# Reading a nanobody interface, one mutation at a time

The surface this binder covers is a mixed one: short helical stretches and loops that set greasy patches beside a histidine ring, a lysine and an arginine. It belongs to a LysR substrate-binding domain-containing protein from Enterobacteriaceae. In LysR-type regulators, this kind of domain senses small molecules and helps control transcription.

The binder is a nanobody, a single antibody domain that reaches its target mostly through three loops, CDR1, CDR2 and CDR3. Every structure and outcome below is a computer prediction, and none has been tested in the lab.

Target sequence: MRRGKLDAALVALPLETSGLSVTPLGWQESMIVALPALWPEAALLSLSLKSLSHRPLFWFKRERNPAFFDYTRHIFSHAGYSPACIEEPLEHDVLLARIAQGDGLSLLPASFSAIQRRGVIFLPLTDTELRISTGLLMLPENVKKLAWLQTVMAQSLINSD

Starting nanobody sequence: EVQLQESGGGLVQAGGSLRLSCAASGSLSNVLIAGWYRQAPGKQREVVAVIFSNDDTGYVDSVKGRFTISRDNAKNTVYLQMNSLKPEDTAVYYCNVELSKNGGNNEWGKGTLVTVSS

Backbone model:
């Protein structure tokens, strides 16, 4: 919550929080691969996690979201996916620029495929177990004050593709 | 470093089949990804099929169901079985490999010409 005093944030679930309120928004989406257009994999229709272990993965550090990290690690282990990990840049545009340069791939919510970047291709995974749920994170004292925000956010997400 | 030699191209009528071979000068056991590529006249070289180190395969949409990539590590060879050939498949076919640790420094070979007549 860096830009001014943010009263709420969208977060990936599961999330362990202390002193904060987390409200699930009631939908899940699949994860999708963002990869360099220059790679031969980019010409395919879909990819399996197991086939991507030879490529570096941009991934977040566990301390940012231990519950989601551990959830994904379990899924990776089950799929036989064991990539070398690179620390994910904080800014999304920097991440996409590094992907376009061929530095690695990333796994992102499927809705991110609406964001176009020259040199980056988005492909679906054949692995259907890797999913992301979104929640609204608030200070407990803001829950009633900002209840309208939960309704607006849920309406917007239901209406997207 | 691995040197690659493509073979098996030729002239074939539409609906026919060919099997391309890519003989490697060394072991393929350290190959991260191997692929077949093609270049039609006036076009850029493009991926056709890939085989990963775990033997999973991937195909571009235009050849899926008709082409099969495989490899035989005992013979240090990568194959492309091409069935139900179409005139649009006419191209020079190349193989290439990506080795461990940015080892995609293999030079392209001469390729093997496939001509599919209507």
């Amino acid at each position: 919550m860096r830009r001014g005093k943010l009263d709420a944030a969208l977060v990936a679930l599961p999330l362990e929080t202390s002193g904060l309120s987390v409200t699930p928004l009631g939908w899940q989406e699949s994860m999708i691969v963002a990869l360099p257009a220059l790679w031969p994999e980019a010409a395919l229709l879909s990819l399996s996690l197991k086939s991507l272990s030879h490529r570096p993965l941009f991934w977040f550090k566990r301390e940012r979201n231990p519950a989601f990290f551990d959830y994904t690690r379990h899924i990776f282990s089950h799929a036989g996916y064991s990539p070398a990990c690179i620390e994910e840049p904080l800014e999304h545009d920097v991440l996409l620029a590094r992907i376009a340069q061929g530095d690695g791939l990333s796994l992102l919510p499927a809705s991110f495929s609406a964001i176009q970047r020259r040199g980056v291709i988005f492909l679906p995974l054949t692995d259907t177990e890797l999913r992301i749920s979104t929640g609204l994170l608030m200070l407990p004292e803001n829950v009633k004050k900002l209840a309208w925000l939960q309704t607006v956010m849920a309406q917007s997400l239901i209406n997207s593709d | 470093e691995v040197q690659l030699q493509e073979s098996g191209g030729g002239l074939v009528q539409a609906g026919g089949s060919l099997r391309l071979s890519c003989a490697a000068s060394g072991s393929l056991s350290n190959v991260l990804i191997a692929g077949w590529y093609r270049q039609a006249p006036g076009k850029q070289r493009e991926v056709v099929a890939v085989i990963f180190s775990n033997d999973d395969t991937g195909y571009v949409d235009s050849v899926k169901g008709r082409f099969t990539i495989s490899r035989d590590n005992a013979k240090n060879t990568v194959y492309l079985q091409m069935n139900s050939l179409k005139p649009e498949d006419t191209a020079v076919y190349y193989c290439n490999v990506e080795l461990s640790k940015n080892g995609g420094n293999n030079e392209w070979g001469k390729g093997t010409l496939v001509t599919v007549s209507s």

Both chains are numbered sequentially from their first residue, so nanobody numbers follow no antibody scheme.

The target surface runs from Trp39, Pro40 and Glu41 through Ala43, Leu44 and Leu45 to Lys50 and Ser51, then on to His54, Arg55 and Pro56. In the starting model, the binder's CDR1 sets Leu32 on His54 and Ile33 on Glu41. CDR2 supplies Val50 against Leu44, Phe52 across Glu41, Ser51 and His54, and Asp56 hydrogen-bonded to Ser51. Framework residues Val47, Val60 and Asp61 line the edge, and CDR3 adds a salt bridge from Glu98 to Arg55.

## Design 1: Asn54His + Asp56Ser + Tyr59Phe

Problem: All three mutations fall in CDR2. Asn54 grazes the target's Lys50 and Ser51, Asp56 hydrogen-bonds to Ser51, and Tyr59 lightly meets Leu44. Relative to the starting design, is this variant a tighter or a looser binder?

Solution: Looser, by a wide predicted margin, so the starting design remains the current lead. The model no longer settles on a trustworthy placement, which leaves no new contacts to read. One plausible factor is the loss of Asp56's negative charge close to Lys50, but the three changes cannot be separated.

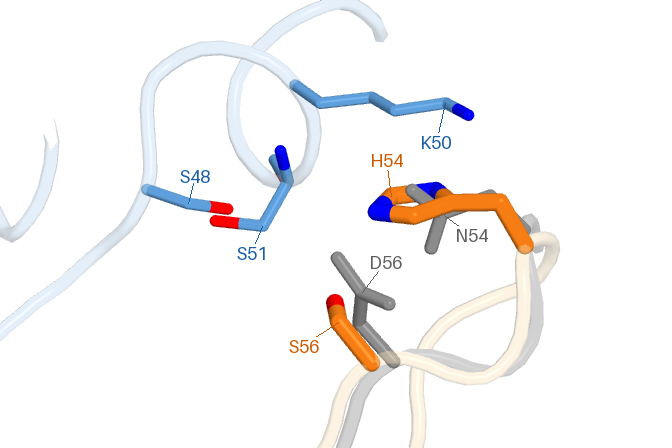
Asn54His and Asp56Ser near target residues Ser48, Lys50 and Ser51, with old side chains in gray, new ones in orange and the target in blue. Only one of the repeated predictions is pictured each time, with dashes for its possible hydrogen bonds; only those that persist from model to model count as bonds in the text.

## Design 2: Phe52His + Asn54Ser

Problem: Phe52 sits in the middle of CDR2 and lies against the target's Glu41, Ser51 and His54. Asn54, two residues on, only skims Lys50 and Ser51. Does this pair of mutations damage binding?

Solution: It does; predicted binding suffers badly, and the lead is unchanged. The variant's position on the target is too uncertain to interpret. Histidine keeps an aromatic ring but is smaller and more polar than phenylalanine, so it may fill this spot less well. Asn54Ser could also contribute.

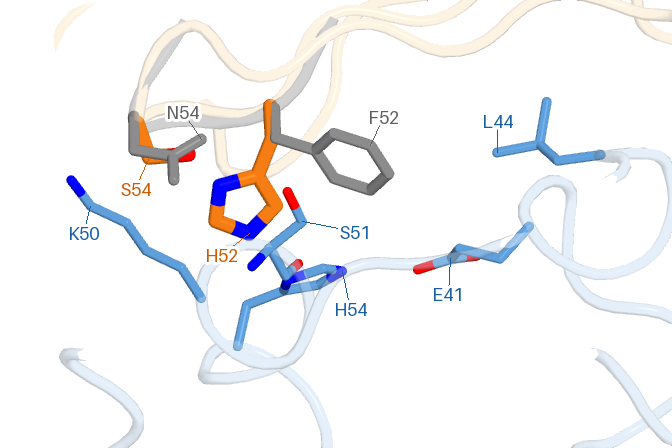
Phe52His and Asn54Ser, laid onto the earlier design's pose, near target residues Glu41, Leu44, Lys50, Ser51 and His54.

## Design 3: Lys101Pro

Problem: Lys101 is in CDR3 and makes no lasting contact with the target in the current lead. Is replacing it with proline likely to be harmful to binding?

Solution: No, likely beneficial: the model expects better binding, and Lys101Pro is carried forward. Pro101 now rests on the target's Pro56, while its backbone hydrogen-bonds to Arg55. A likely reason is that a compact, uncharged residue suits a spot beside a proline and a positively charged arginine better than lysine does.

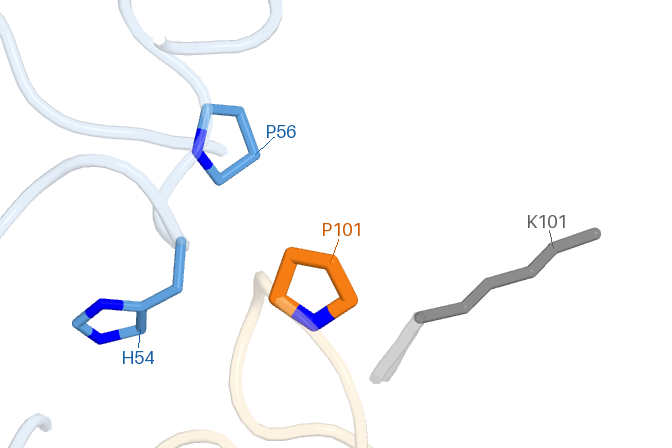
Lys101Pro near target residues His54 and Pro56, with the old binder laid onto the new pose.

## Design 4: Asn54Asp + Pro101Trp

Problem: In the new lead, Asn54 leans on the target's Lys50. Pro101 covers Pro56 and hydrogen-bonds to Arg55 through its backbone. Does changing both strengthen how the binder holds onto the target?

Solution: No, binding is predicted to get much weaker, and the lead stays. No dependable pose emerges. Tryptophan's bulk may be hard to fit where proline sat, though the design cannot say how much Asn54Asp matters.

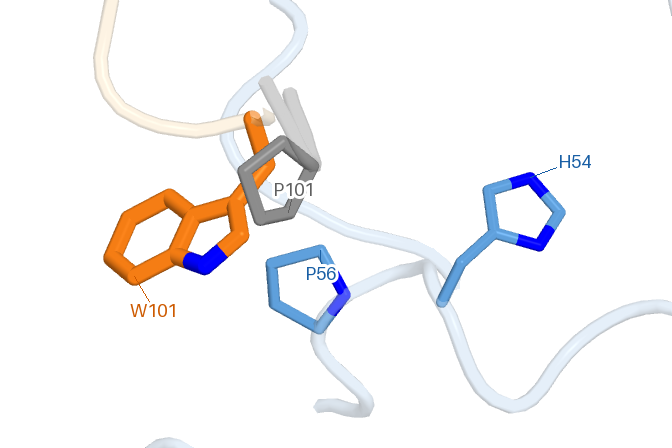
Pro101Trp, laid onto the earlier design's pose, near target residues His54 and Pro56.

## Design 5: Ile33Leu + Asn105Glu

Problem: Ile33, in CDR1, packs against the target's His54. Asn105, late in CDR3, has no steady partner on the target. Tighter or looser binding after this pair?

Solution: Tighter, according to the model, and both mutations join the lead. Leu33 now sits on Pro40, and Glu105 still touches nothing steadily. Elsewhere, the backbone of the binder's Asn102 gains a hydrogen bond to the target's Trp39. That bond may help, but the contacts don't show which mutation brings it about.

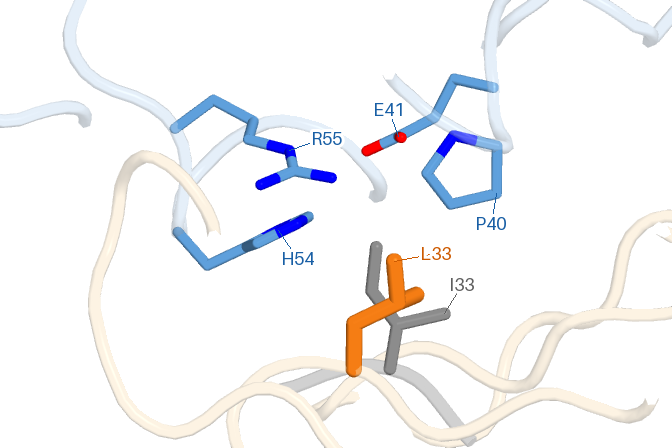
Ile33Leu near target residues Pro40, Glu41, His54 and Arg55.

## Design 6: Phe52Leu + Asp56Thr + Asn102Tyr

Problem: This design changes Phe52, which covers the target's Glu41, Ser51 and His54, and Asp56, which hydrogen-bonds to Ser51. It also changes Asn102, whose backbone bonds to Trp39. Rate the trio: helps, hurts or neutral?

Solution: Hurts, and severely, by prediction; the lead holds. The modelled complex loses its definition, so the new side chains have no reliable contacts. Leucine is greasy but lacks an aromatic ring, and threonine lacks aspartate's charge. Either could matter, as could the tyrosine.

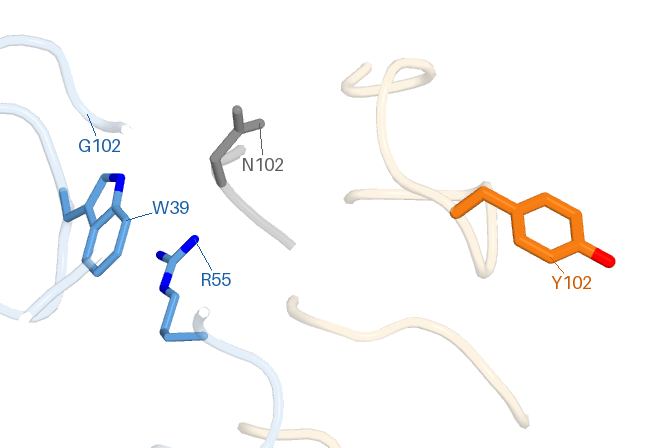
Asn102Tyr, laid onto the earlier design's pose, near target residues Trp39, Arg55 and Gly102.

## Design 7: Leu32Thr + Asn54Tyr + Asn102Ser

Problem: Leu32 in CDR1 packs on the target's His54, Asn54 brushes Lys50 and Ser51, and the backbone of Asn102 reaches Trp39. With all three replaced, is the variant a tighter or a looser binder than the current lead?

Solution: Looser, the model suggests, though this time the pose remains readable; the lead is kept. Thr32 still meets His54, Tyr54 packs on Lys50, and Ser102 keeps the backbone bond to Trp39. What disappears is the hydrogen bond from the binder's Asp56 to Ser51. Its loss may explain the drop, perhaps because the bulkier Tyr54 disturbs the loop.

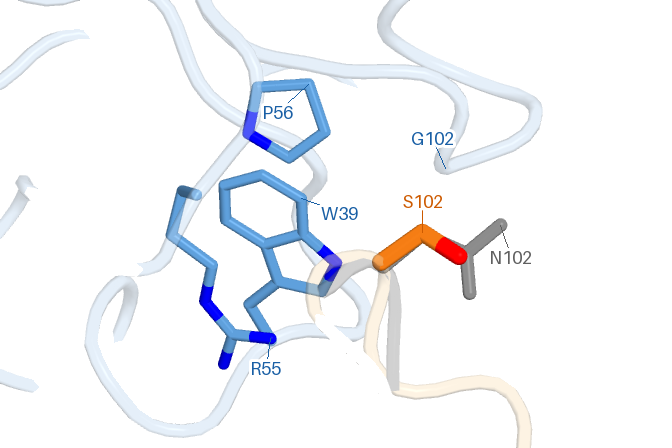
Asn102Ser near target residues Trp39, Arg55, Pro56 and Gly102.

## Design 8: Phe52Gly + Asp56Val + Gly58Leu

Problem: Three CDR2 positions change. Phe52 lies over the target's Glu41, Ser51 and His54, Asp56 bonds to Ser51, and Gly58 comes only lightly against Leu44. Does this combination damage binding?

Solution: It does; the predicted loss is large, and the lead is untouched. The model cannot place the variant with any certainty. Glycine has no side chain to replace the phenylalanine ring, and valine cannot hydrogen-bond through its side chain as aspartate does. Leu58's share is unknown.

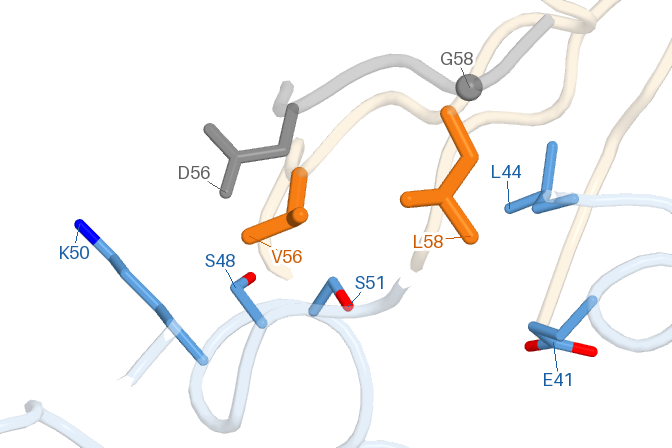
Asp56Val and Gly58Leu near target residues Glu41, Leu44, Ser48, Lys50 and Ser51.

## Design 9: Leu33Asn + Phe52Leu

Problem: Leu33 packs on the target's Pro40, and Phe52 spans Glu41, Ser51 and His54. Is changing both likely to be harmful to binding?

Solution: Yes, likely very harmful, so the lead does not move. The prediction gives no firm binding pose. Asparagine is a polar replacement on a greasy contact, while leucine again removes the aromatic ring at position 52. The blame cannot be divided between them.

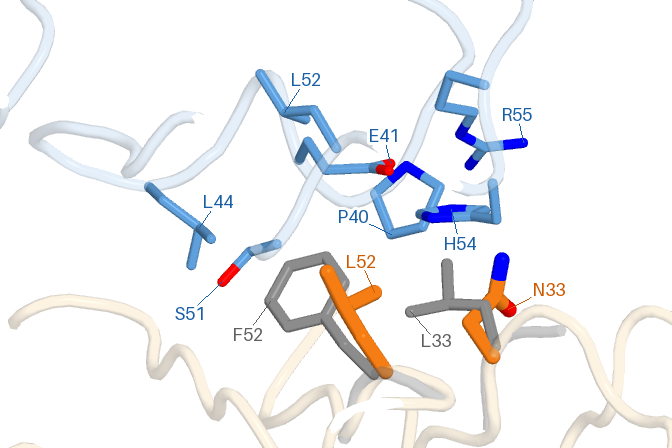
Leu33Asn and Phe52Leu, laid onto the earlier design's pose, near target residues Pro40, Glu41, Leu44, Ser51, Leu52, His54 and Arg55.

## Design 10: Val50Thr

Problem: Val50, at the start of CDR2, packs on the target's Pro40. Threonine is almost the same size but carries a hydroxyl group. Does this single mutation strengthen how the binder holds onto the target?

Solution: No, binding is expected to become far weaker, and Val50 stays in the lead. Thr50 keeps only a faint touch on Pro40. Because the two side chains are so alike in size, the added polarity is the likelier culprit on this greasy contact.

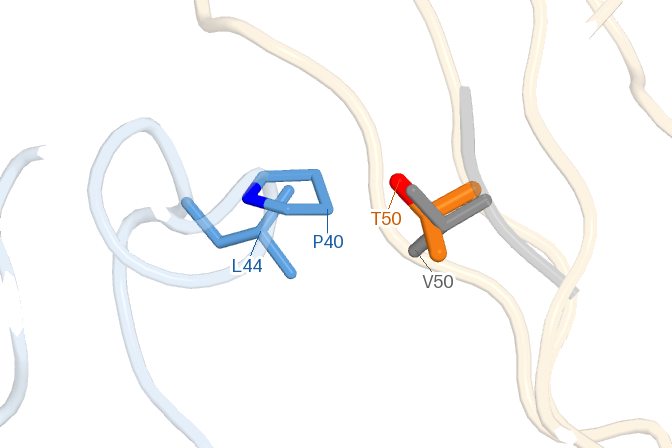
Val50Thr near target residues Pro40 and Leu44.

## Design 11: Tyr59Phe + Glu98Ile + Pro101Tyr

Problem: Tyr59 makes slight contact with the target's Leu44. In CDR3, Glu98 forms a salt bridge with Arg55, and Pro101 packs on Pro56 while its backbone bonds to Arg55. Tighter or looser binding after these three changes?

Solution: Looser, and by a lot in the model's estimate; the lead remains. No credible arrangement of the complex comes out. Isoleucine has no charge with which to answer Arg55, which is a reasonable suspect, but the other two mutations may share the damage.

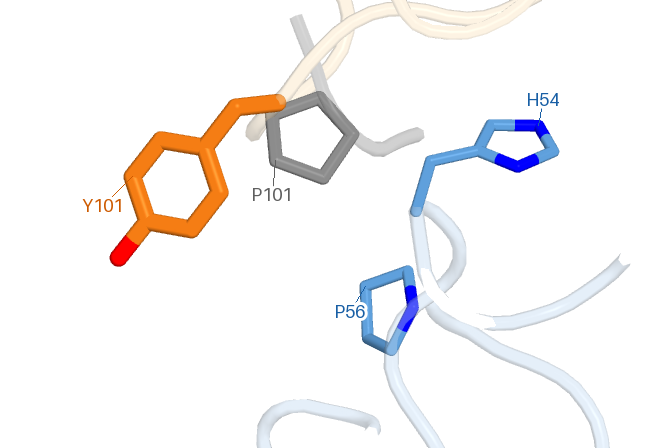
Pro101Tyr, laid onto the earlier design's pose, near target residues His54 and Pro56.

## Design 12: Asp55Gly

Problem: Asp55 is in CDR2, between two residues that face the target, yet it has no steady target contact itself. Rate its change to glycine: helps, hurts or neutral?

Solution: Neutral, as far as the prediction can tell, and the lead is kept as it was. Gly55 has no steady contact either. With no partner to lose, a small effect is unsurprising.

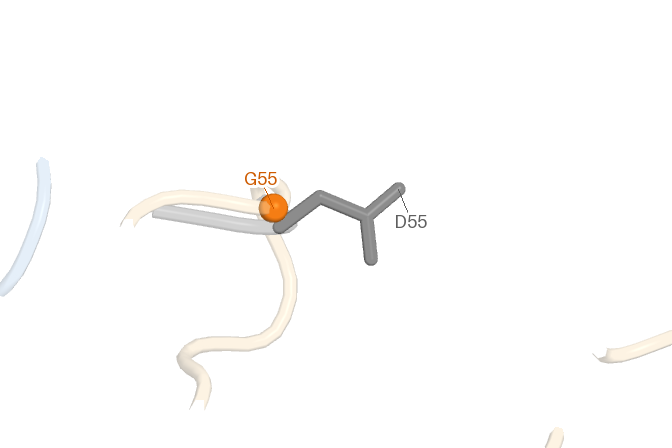
Asp55Gly in CDR2, with no target residue close enough to be drawn.

## Design 13: Phe52Glu + Glu98Asp

Problem: Phe52 covers the target's Glu41, Ser51 and His54, and Glu98 pairs with Arg55. Relative to the current lead, is the variant with both mutations a tighter or a looser binder?

Solution: Looser, with a large predicted drop, so the lead stands. The pose is again too doubtful to yield contacts. A negative charge at position 52 would lie near the target's own Glu41, which is probably unfavorable. Aspartate keeps the charge at position 98 but is shorter, and its effect is not isolated.

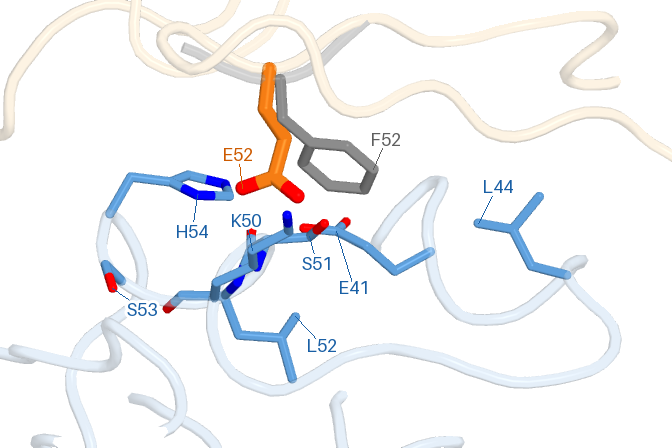
Phe52Glu, laid onto the earlier design's pose, near target residues Glu41, Leu44, Lys50, Ser51, Leu52, Ser53 and His54.

## Design 14: Phe52Val + Gly103Lys

Problem: Phe52 rests on the target's Glu41, Ser51 and His54, while Gly103 in CDR3 comes just within reach of Arg55. Does this pair damage binding?

Solution: It does; computed binding falls sharply, and the lead is retained. Here the binder shifts on the surface. Val52 packs on Leu44, and Lys103 finds no steady partner. Leu33 turns to Glu41, Tyr37 to Pro40 and Val50 to Leu44, but Asp56 loses Ser51, Val60 loses Ala43 and Glu98 loses Arg55. The new greasy contacts apparently don't make up for the lost polar ones.

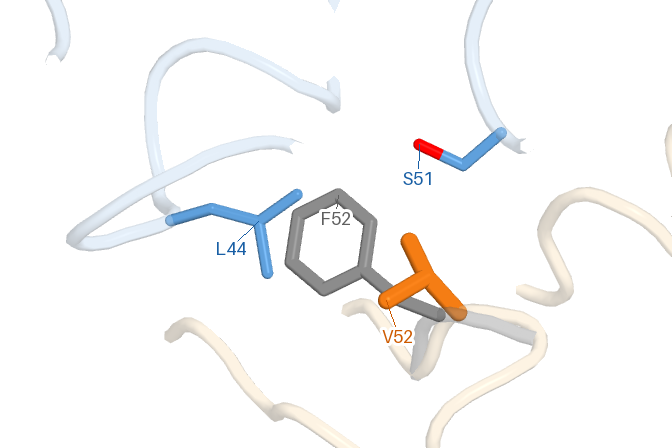
Phe52Val near target residues Leu44 and Ser51, with the old binder laid onto the new pose.

## Design 15: Ser53Pro + Asp55Gly + Gly104Ala

Problem: Ser53 and Asp55 are in CDR2, and Gly104 is in CDR3. None has a steady contact with the target in the current lead. Is changing all three likely to be harmful to binding?

Solution: No, likely beneficial, and all three mutations enter the lead. Pro53 now packs on the target's His54, and Leu33 reaches that residue too, while Gly55 and Ala104 still lack steady contacts. A greasy proline beside the histidine ring is the clearest visible gain. Asp55Gly alone looked neutral on this same lead, so the benefit probably involves the other changes.

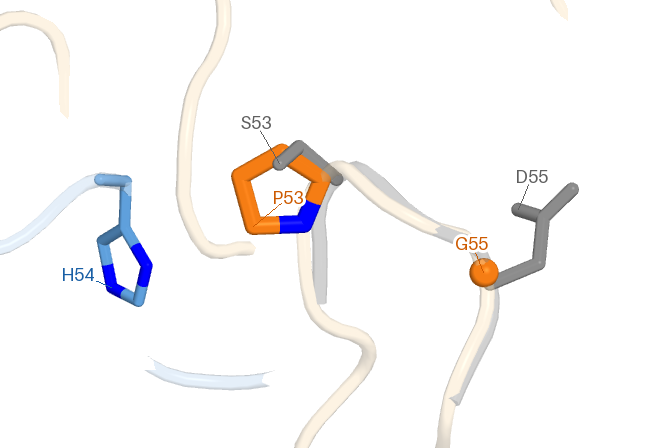
Ser53Pro and Asp55Gly near target residue His54.

## Design 16: Asp56Ile + Tyr59Phe + Glu98Ile

Problem: Asp56 hydrogen-bonds to the target's Ser51, Tyr59 grazes Leu44, and Glu98 forms the salt bridge to Arg55. Does replacing all three strengthen the binder's hold?

Solution: No, the forecast is for much weaker binding, and the lead is unchanged. The model offers no placement worth trusting. Two negatively charged residues become greasy ones, removing the side chains that serve Ser51 and Arg55. That probably hurts, though the design doesn't weigh one against the other.

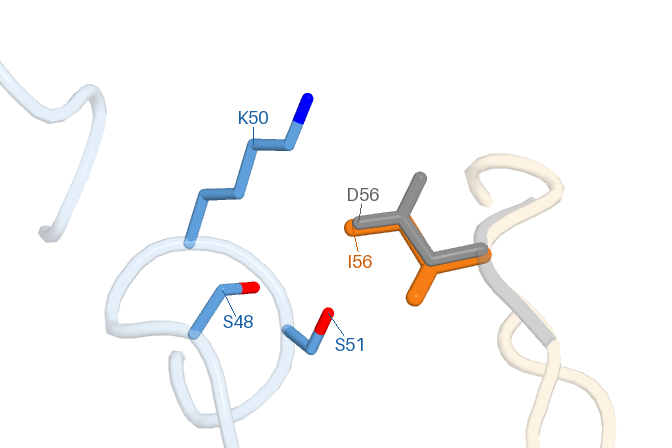
Asp56Ile, laid onto the earlier design's pose, near target residues Ser48, Lys50 and Ser51.

## Design 17: Leu33Ile

Problem: Leu33 packs on the target's Pro40 and His54. This mutation restores the starting residue at that position, now within the current lead. Tighter or looser binding?

Solution: Neither, really; predicted affinity is about the same, and Leu33 stays. Ile33 touches Pro40, Glu41 and His54. Leucine and isoleucine are equally greasy and similar in size, which fits the lack of a clear difference.

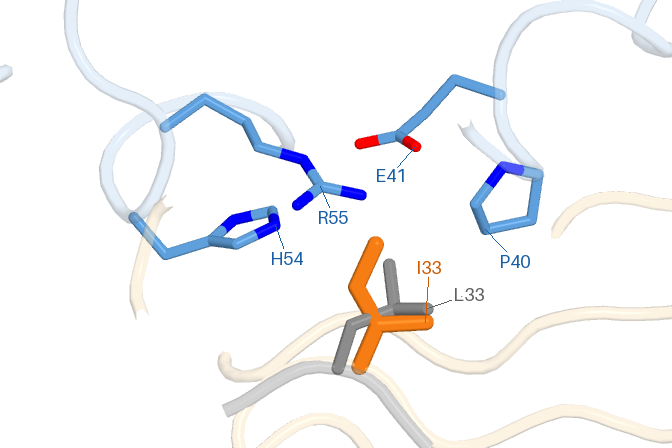
Leu33Ile near target residues Pro40, Glu41, His54 and Arg55.

## Design 18: Gly58Asn + Tyr59Asn + Pro101Ala

Problem: Gly58 and Tyr59 both sit lightly by the target's Leu44, and Pro101 packs on Pro56 with a backbone hydrogen bond to Arg55. Rate this set: helps, hurts or neutral?

Solution: Neutral by prediction, so the lead is not replaced. Asn58 packs on Leu44 and its side chain bonds to the backbone of Ser46, while Asn59 still only grazes Leu44. Ala101 keeps both of proline's contacts, perhaps because it too is small and uncharged. Why the added contacts at position 58 bring no gain is not clear from the model.

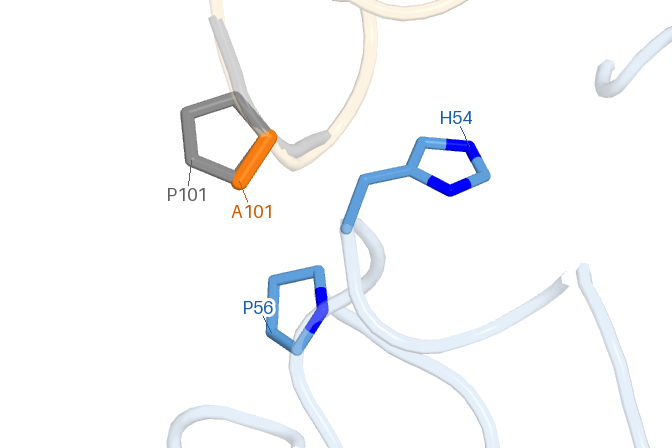
Pro101Ala near target residues His54 and Pro56.

## The final design

The best design overall is the lead set by design 15. It carries Ile33Leu, Ser53Pro, Asp55Gly, Lys101Pro, Gly104Ala and Asn105Glu, and it is predicted to bind far better than the starting nanobody, with a confidently modelled interface.

Final nanobody sequence: EVQLQESGGGLVQAGGSLRLSCAASGSLSNVLLAGWYRQAPGKQREVVAVIFPNGDTGYVDSVKGRFTISRDNAKNTVYLQMNSLKPEDTAVYYCNVELSPNGAENEWGKGTLVTVSS

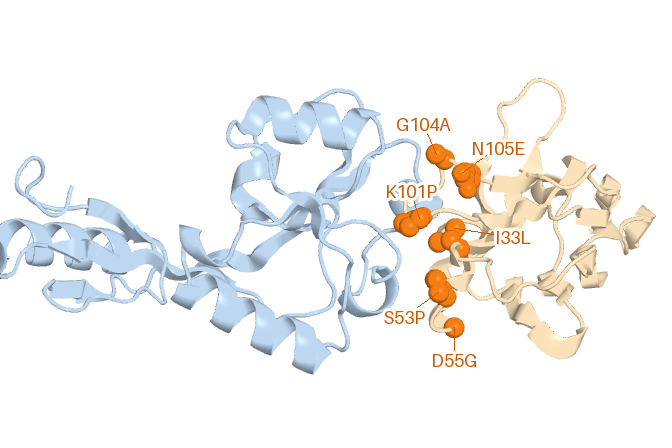
The whole final complex, with the target in pale blue, the binder in pale orange and the side chains that differ from the start as orange spheres.

## What this target wants from a binder

The predictions favor a greasy center with charged or polar anchors around it. Phenylalanine at position 52 looks central, lying across the target's Glu41, Ser51 and His54. Histidine, leucine, glycine, glutamate and valine all coincide with large losses there, although always alongside other mutations. Val50 gives the cleanest warning: on its own, the change to threonine costs a great deal, so this contact with Pro40 should stay greasy. Position 33 accepts leucine or isoleucine about equally, while asparagine appears only in a failing pair.

Around that center, the advice is to keep Asp56 for Ser51 and Glu98 for Arg55. Every design that replaces either one is predicted to be much worse, though no mutation there was tested alone. Asn54, whose side chain bonds to the backbone of Lys50 in the final model, is also best left in place, with the same caution.

In CDR3, position 101 favors something small and uncharged next to Pro56. Proline clearly improves on lysine, and alanine seems tolerated, whereas tryptophan and tyrosine appear only in designs that fare badly. Proline at position 53, against His54, is a promising addition, but its benefit is not separated from that of Gly104Ala.

What to avoid, then, is polarity at position 50, loss of the ring at position 52, loss of the acids at positions 56 and 98, and bulk at position 101. Extra contacts alone are a poor guide, since some designs gain them without any predicted improvement.